# Fitting a nanobody to a charged and aromatic surface on a UBP-type domain

A site that mixes aromatic rings, positive charges and polar loops asks several things of a binder at once. It has to cover the rings without burying unpaired charges, and replace the hydrogen bonds to water that it breaks. This was the problem posed by the target here, a bacterial UBP-type domain-containing protein. All the structures and binding effects below were computed, and none was measured.

Target sequence: MEDKNTYCEHLAGDQFKTTRTKVCEECVKTGSTWNHLRLCQTCGTVLCCNASPNRHAQKHFEATGHPVVTSILPKPWSKFAWCYVDKVKRLLKQSNNSNINKPKKENL

Starting nanobody (VHH): QVQLVETGGGLVQPGGSLRLSCTASGYTDEFTVMNWVRQAPGKGLEWLSGIFAHDGDTWYVDSVKGRFTISRDNAKNTLYLQMNSLQPDDTAVYFCARGELTDGPEYRIAYWGQGTQVTVSS

Co-folded model of the target and the binder:
Amino acid sequence: MEDKNTYCEHLAGDQFKTTRTKVCEECVKTGSTWNHLRLCQTCGTVLCCNASPNRHAQKHFEATGHPVVTSILPKPWSKFAWCYVDKVKRLLKQSNNSNINKPKKENL
Amino acid sequence: QVQLVETGGGLVQPGGSLRLSCTASGYTDEFTVMNWVRQAPGKGLEWLSGIFAHDGDTWYVDSVKGRFTISRDNAKNTLYLQMNSLQPDDTAVYFCARGELTDGPEYRIAYWGQGTQVTVSS
């Protein structure tokens, strides 16, 4: 029987870049607006999502071939990585996912 | 096929509380976000709250934070909205809505319930 699991080498690792940047780095050059932000895992550039008028993250992939972005803002929507090449998404685990003695958050 | 059915609406006096329920059919995937949205008479849709089905992480619009609590019972496939300190401005039809992550990727509301009426009046 053929294996139906899709493997994506671009998403295989556990280490993803983070950032403190809270703006689309391309939109600010023109005073444009954005909705949600993506972080390129190759170069660390922060770029707007496909629901934004400019769709800079998609354009960045088309120009550079950099395969992977992560979602970074707003919460709770910052839960995924996406590979443009293989069109595969992966749930991001929190760094404190069952990590030892850290107190659990209460979501009440 | 996904179906969402809201219950628990009704008439309540100012300062009162209600708990809305939304029974959902089908399995949620790890990217599903469940939402509460309302529509007051003559007004547009207002997003109130969402809960990430996989880990229970929550989000609220500022106007309801501290008064409304979204929660989920995975065993019953049921979404809840606990509404406290209700005021006449909370009068609206309340919708349960399921959001999914598309291949693009973007979160989109993909399924809506029929809504349940909440009326806050003395």

Numbering runs sequentially along each chain and follows no antibody scheme. In the starting model, the binder's CDR1 loop lay against target Phe80 and Lys89 to Leu91, while CDR2 met Pro76, Lys79 and Leu91. CDR3 covered target Trp77, Phe80 and Trp82, formed salt bridges with Arg38 and Lys89, and reached the loop around Asn50. Each step was made on the best variant so far, called the working design.

## Step 1: Gly99Ala and Gly104Asp

In CDR3, Gly99 had no consistent partner, and the Gly104 backbone hydrogen-bonded to target Asn50. Swapped into the starting design, the pair boosted predicted binding and was carried forward.

Ala99 now touched target Trp77, and Asp104 kept the backbone bond while adding packing and another hydrogen bond to Asn50. The binder repositioned, and its Glu106 traded bonds to the target backbone for one to His36. Replacing glycines may also have steadied the loop, but neither mutation was tested alone.

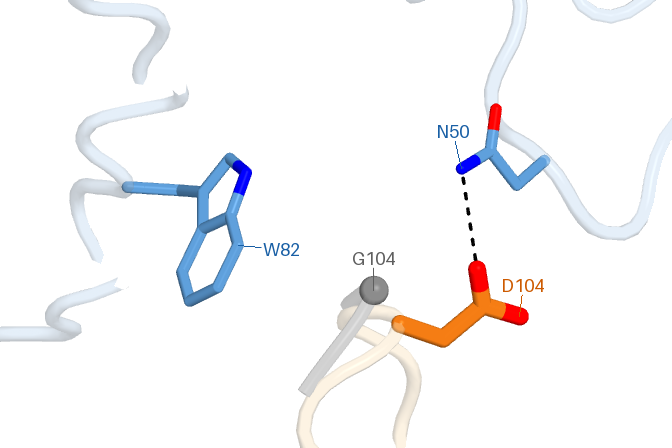
Gly104Asp beside target Asn50 and Trp82, with the old residue in gray, the new one in orange and the target's residues in blue. Each close-up shows one of several predicted models, with close polar atoms joined by dashes; the text follows the consensus of the predictions, so the two can differ.

## Step 2: Asp29Leu and Thr102Trp

Asp29 in CDR1 made no lasting contact, and Thr102 in CDR3 only grazed target Lys89. Taken together, these mutations appeared to strongly disfavor binding in the model and were dropped.

The binder could not be placed reliably, so no contacts explain the loss. Tryptophan may have crowded CDR3, though losing Asp29 could also have mattered.

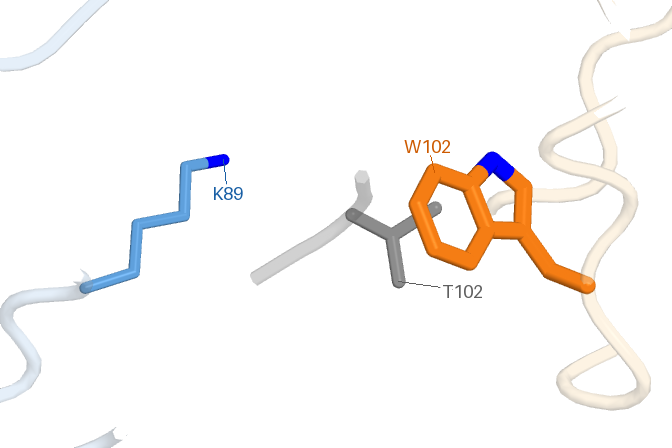
Thr102Trp near target Lys89, with the variant laid onto the earlier design's pose.

## Step 3: Asp103Gly and Tyr107Val

In CDR3, Asp103 formed a salt bridge with target Lys89, and Tyr107 rested against Trp77 and Phe80. Following these mutations, the complex was predicted to be far less stable, and both were discarded.

No dependable binding geometry emerged. Removing a charge pair and an aromatic contact together probably cost too much, although their shares cannot be separated.

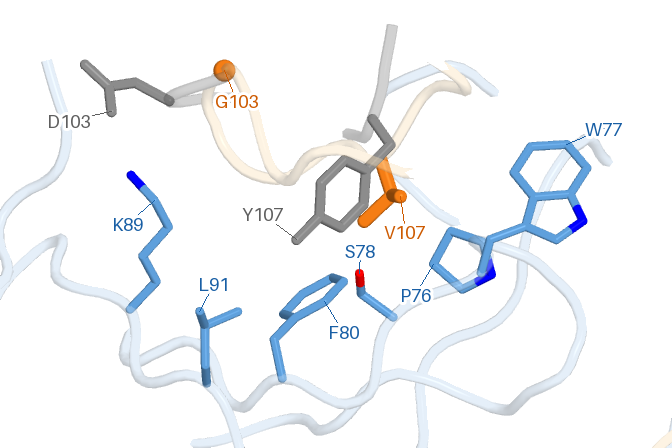
Tyr107Val and Asp103Gly, with target residues including Trp77, Phe80 and Lys89.

## Step 4: Pro105Gly

Pro105 in CDR3 sat against target Phe80 and Trp82, with its backbone hydrogen-bonded to Arg38. With Pro105Gly in place, the modelled target was engaged less well than by the working design, so proline stayed.

Glycine only brushed those residues, and the binder moved, taking its Glu106 away from target His36. The proline ring likely supplied both a nonpolar surface for the aromatics and a constrained backbone facing Arg38.

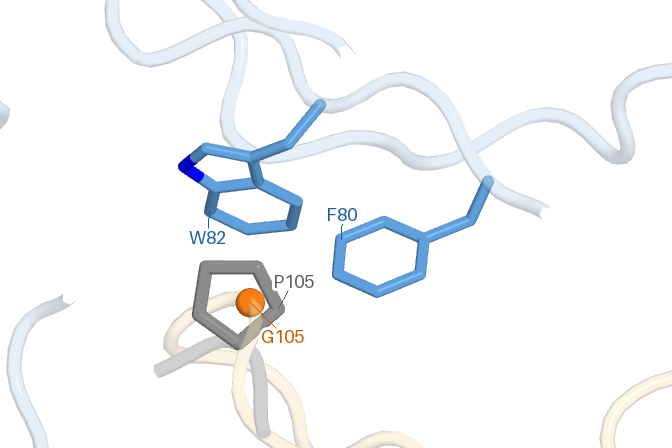
Pro105Gly next to target Phe80 and Trp82.

## Step 5: Thr102Ser

Binder Thr102 had only a glancing contact with target Lys89. Thr102Ser gave a binder predicted to be on par with the working design, and it was not retained.

In an adjusted pose, the Ser102 backbone hydrogen-bonded to Lys89 without evident benefit. The threonine methyl group seemed dispensable.

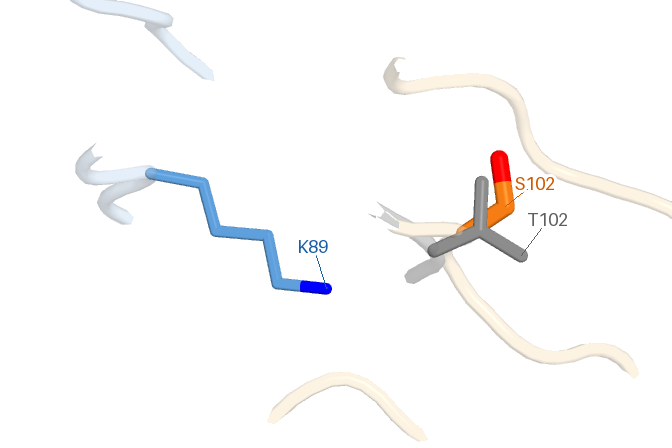
Thr102Ser beside target Lys89.

## Step 6: Pro105Tyr

This mutation put a large ring where binder Pro105 met target Arg38, Phe80 and Trp82. Once Pro105Tyr was in the sequence, expected affinity was much lower, and the variant was set aside.

Its placement on the target was uncertain. Aromatic neighbors can suit tyrosine, but here it probably did not fit the space or preserve the bend that proline made.

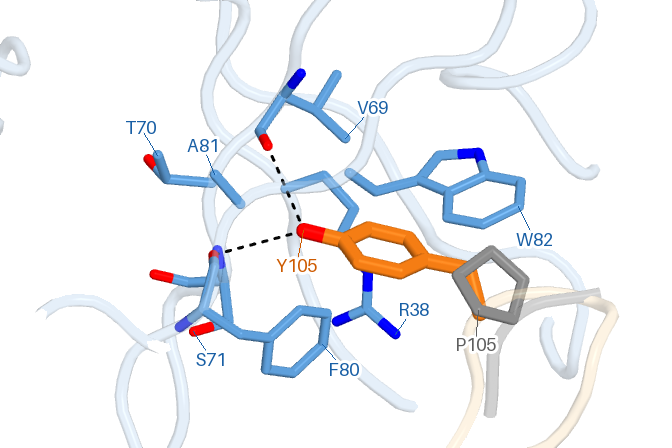
Pro105Tyr among target residues including Arg38, Phe80 and Trp82.

## Step 7: Tyr27Ile and Glu30Tyr

In CDR1, Tyr27 had no regular partner and Glu30 lightly touched target Leu91. Swapped into the working design, the pair left predicted binding about the same and was not kept.

Tyr30 lay against target Glu2 and Leu91, while Ile27 stayed unengaged. As the binder moved, its Lys65 reached target Ile100 and its Ala99 left Trp77. The gains and the loss may have cancelled.

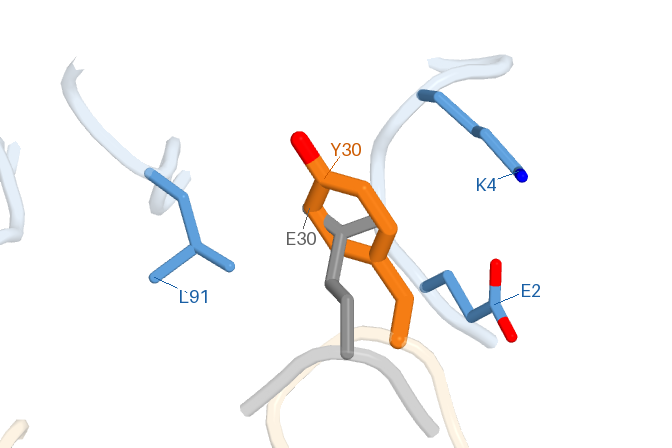
Glu30Tyr with target Glu2, Lys4 and Leu91.

## Step 8: Asp29Met and Pro105Ile

Binder Asp29 had no persistent contact, whereas Pro105 met target Arg38, Phe80 and Trp82. Taken as a pair, the mutations appeared to disfavor computed binding heavily and were rejected.

The model gave no trustworthy complex. Alongside steps 4 and 6, this suggested that hydrophobicity could not substitute for proline's shape, although Asp29Met confounded the comparison.

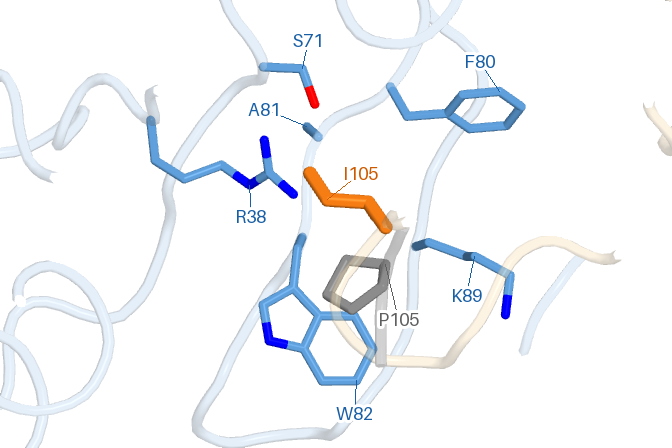
Pro105Ile with target residues including Arg38, Phe80 and Trp82.

## Step 9: Asp29Ser and Tyr107Asn

Binder Asp29 lacked a steady partner, and Tyr107 leaned on target Trp77 and Phe80. Following these mutations, the modelled complex was far less stable, and the working design stood.

No orientation could be assigned with confidence. As in step 3, losing the ring at 107 was a plausible cause. However, every variant that changed Asp29 also fared badly, so that residue may matter indirectly.

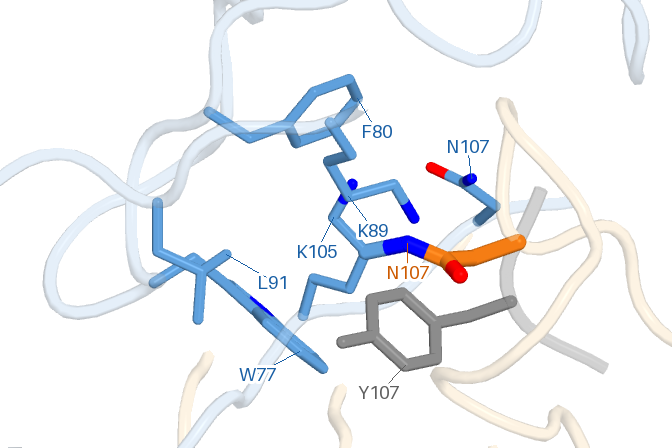
Tyr107Asn with target residues including Trp77 and Phe80.

## Step 10: Glu30Ala and Gly56Ala

Binder Glu30 skimmed target Leu91, and Gly56 in CDR2 made no sustained contact. With both alanines in place, the target was predicted to be engaged about as well as before, and neither was adopted.

Ala30 still skimmed Leu91 and Ala56 found no partner, which suggested that these positions contributed little in this pose.

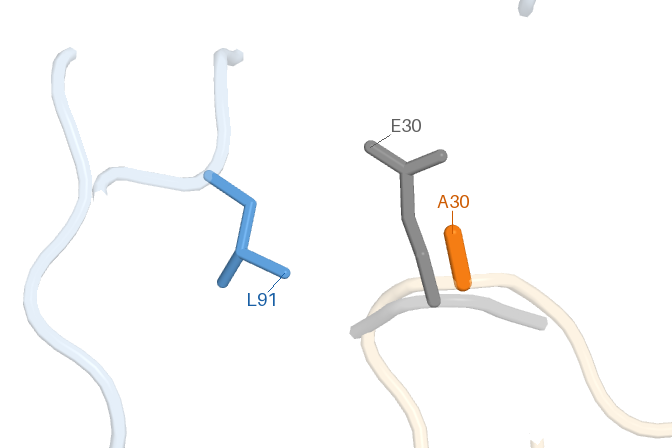
Glu30Ala near target Leu91.

## Step 11: Phe52Leu and Trp59Tyr

In CDR2, Phe52 contacted target Pro76 and Lys79, and Trp59 lay against Pro76. These mutations gave a binder likely on par with the working design in predicted affinity, and they were not carried forward.

After some repositioning, Leu52 touched target Lys79 and Leu91, while Tyr59 packed against Lys79 and hydrogen-bonded to it. The new contacts apparently offset those lost at Pro76.

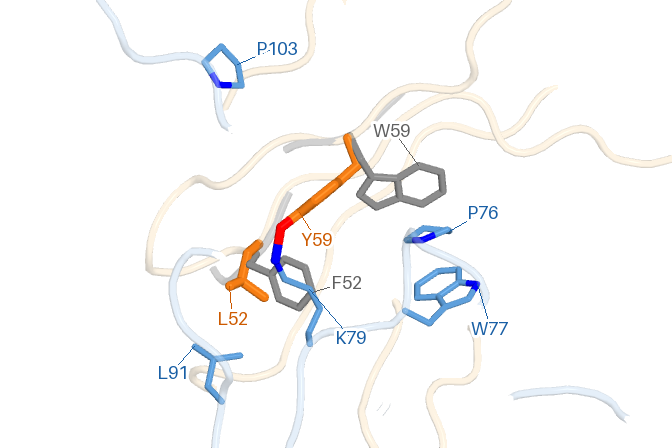
Trp59Tyr and Phe52Leu, with target residues including Pro76, Lys79 and Leu91.

## Step 12: Tyr27Leu

Binder Tyr27 had no consistent contact with the target. Once Tyr27Leu was in the sequence, predicted affinity was higher, and this became the working design.

Leu27 made no consistent contact either, so direct interactions did not explain the gain. The binder did sit differently, perhaps because CDR1 changed shape. Isoleucine had brought no such gain in step 7, though it came with a second mutation.

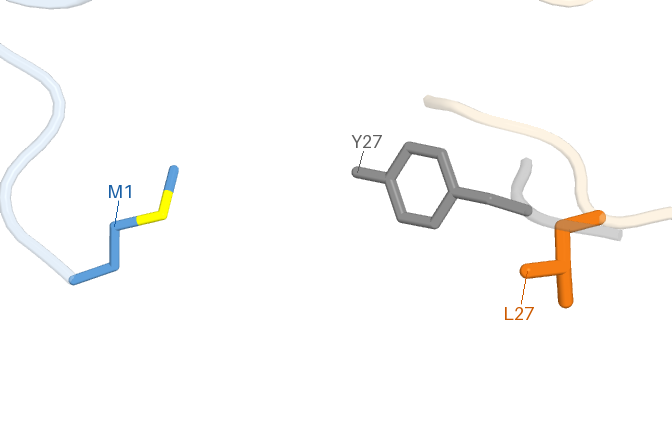
Tyr27Leu shown with target Met1.

## Step 13: Phe52Leu and Ala53Gly

Binder Phe52 now rested on target Lys79 and Leu91, and neighboring Ala53 had no regular partner. Swapped into the working design, the pair impaired predicted binding and was dropped.

Leu52 kept only the Leu91 contact. In the altered pose, binder Asp55 and Asp57 lost their salt bridges to target Lys79 and Phe31 left target Arg90, although Tyr107 gained target Ser78. Since Leu52 had been tolerated in step 11, glycine may have loosened CDR2, or leucine may have needed Tyr59 beside it.

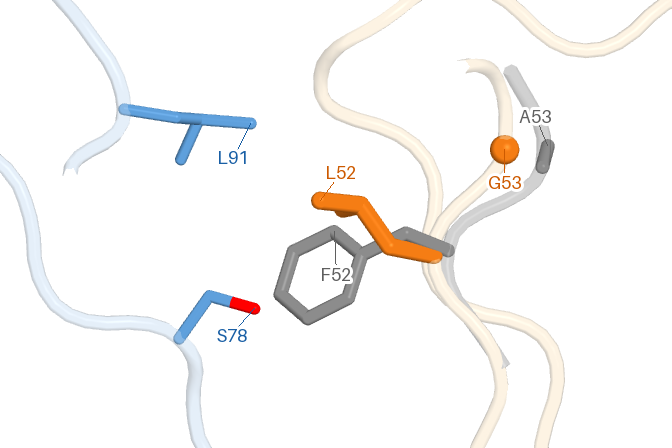
Phe52Leu and Ala53Gly near target Ser78 and Leu91, with the old binder laid onto the new pose.

## Step 14: Glu106Pro

Glu106 in CDR3 formed a salt bridge with target Arg38, hydrogen-bonded to His36, and lay against His36 and Ala51. Taken on its own, Glu106Pro appeared to strongly disfavor modelled binding and was discarded.

Pro106 retained only Ala51. The binder shifted, and its Pro105 lost the backbone bond to Arg38. Binder Trp47 and Trp59 also left target Pro76 and Lys75, while His54 gained target Leu91. Besides removing a charge, a second consecutive proline may have distorted the loop.

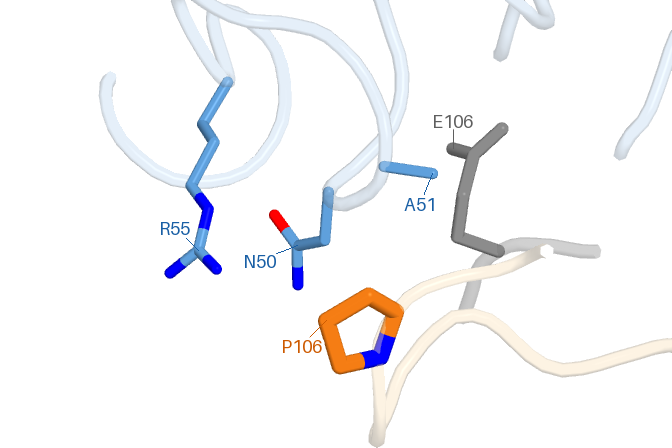
Glu106Pro near target Asn50, Ala51 and Arg55, with the old binder laid onto the new pose.

## Step 15: Phe52Asn and Glu106Val

Binder Phe52 touched target Lys79 and Leu91, while Glu106 engaged His36, Arg38 and Ala51. Following these mutations, the complex was predicted to be far more stable, and both entered the working design.

Asn52 nestled against target Pro76 and hydrogen-bonded to its backbone and to Ser78. Val106 lay against target Asn50 and Ala51. The binder settled differently, bringing its Glu30 and Phe31 to Ser78 and giving up some contacts, including the salt bridge from its Asp55 to target Lys79.

A small amide plausibly suited the polar groups of the target loop, and valine offered compact packing, but neither can be credited alone. Glutamate's charge was evidently dispensable here, which made backbone distortion the likelier explanation for step 14.

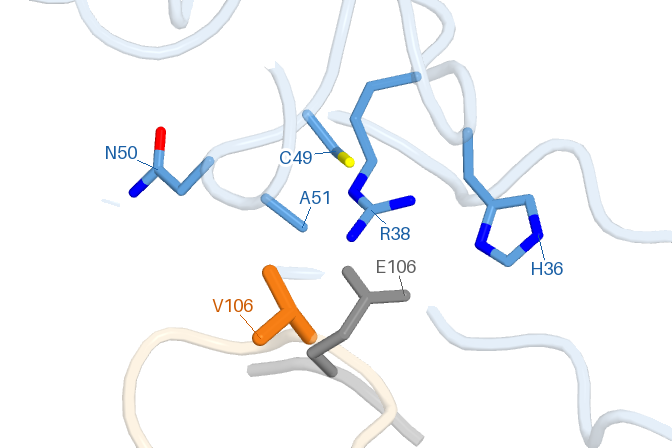
Glu106Val with target His36, Arg38, Cys49, Asn50 and Ala51.

## Step 16: Phe31Gln and Val33Trp

In CDR1, Phe31 covered target Ser78, Lys89 and Leu91, and Val33 touched Pro76 and Trp77. With these mutations in place, predicted engagement of the target was far worse, so neither was kept.

Gln31 only grazed Lys89 and Leu91. Trp33 hydrogen-bonded to target Ser78 and reached Gln94, but the binder moved, and its Glu30 and Asn52 lost their respective bonds to Ser78 and the Pro76 backbone. Lost aromatic packing, added bulk or both probably outweighed some new CDR3 contacts.

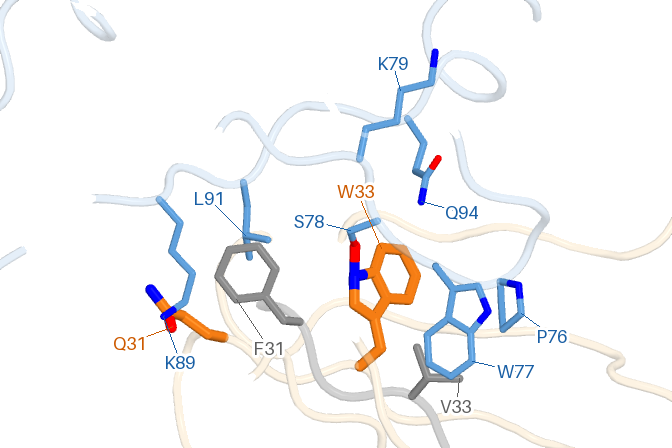
Phe31Gln and Val33Trp, with target residues including Pro76, Ser78, Leu91 and Gln94.

## Step 17: Gly50Asn and Tyr107Phe

Gly50 in CDR2 scarcely reached target Pro76. Binder Tyr107 lay against target Leu73 and Trp77 and hydrogen-bonded to the Ser78 backbone. The pair gave a binder predicted to be roughly on par with the working design, which was left unchanged.

The binder's new Asn50 contacted Pro76 as its Val33 lost that contact. Phe107 gave up the hydrogen bond but touched target Leu73, Trp77, Ser78 and Phe80, suggesting that the ring mattered more than the hydroxyl.

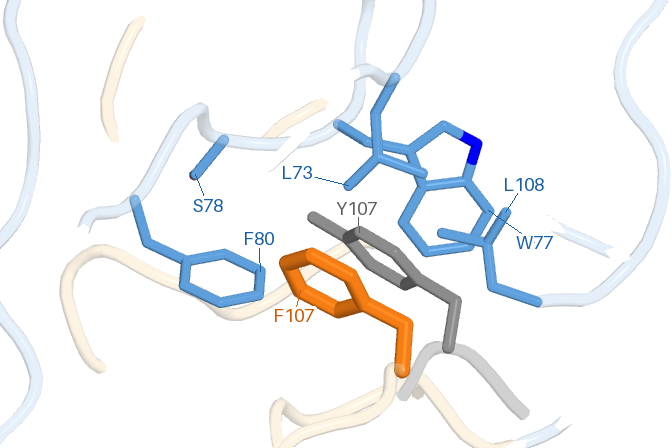
Tyr107Phe with target residues including Leu73, Trp77, Ser78 and Phe80.

## The final design and what this target wants

The best variant was the one from step 15, carrying Tyr27Leu, Phe52Asn, Gly99Ala, Gly104Asp and Glu106Val. It was predicted to bind far better than the start, with a confidently modelled interface.

Final sequence: QVQLVETGGGLVQPGGSLRLSCTASGLTDEFTVMNWVRQAPGKGLEWLSGINAHDGDTWYVDSVKGRFTISRDNAKNTLYLQMNSLQPDDTAVYFCARAELTDDPVYRIAYWGQGTQVTVSS

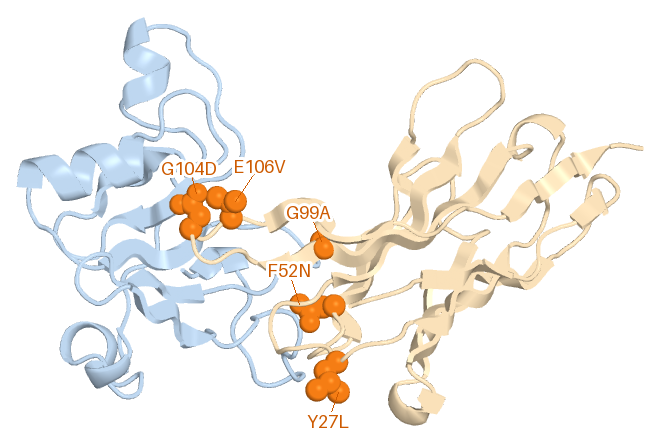
The whole final complex, with the target in pale blue, the binder in pale orange and the side chains that differ from the start as orange spheres.

The predictions favored an interface centered on CDR3. The clearest preference was for proline at binder position 105, against target Phe80 and Trp82, with its backbone bonded to Arg38. Paired mutations also supported an aromatic ring at 107 and alanine at 99 beside target Trp77, aspartate at 103 for target Lys89, and aspartate at 104 with valine at 106 around target Asn50.

Outside CDR3, they favored asparagine at binder position 52 to hydrogen-bond with the target's Pro76 to Ser78 loop, flanked by an aromatic Phe31 and a compact Val33. Leucine at 27 seemed to help indirectly.

They argued against replacing binder Pro105 or adding a proline at 106. Less certainly, because the mutations came in pairs, they disfavored tryptophan at 33 or 102, glycine at 53 or 103, and the loss of Asp29 or the rings at 31 and 107. Despite the site's positive charges, the predictions did not require every salt bridge, and they favored a design that traded some for close packing and hydrogen bonds to the target's loops.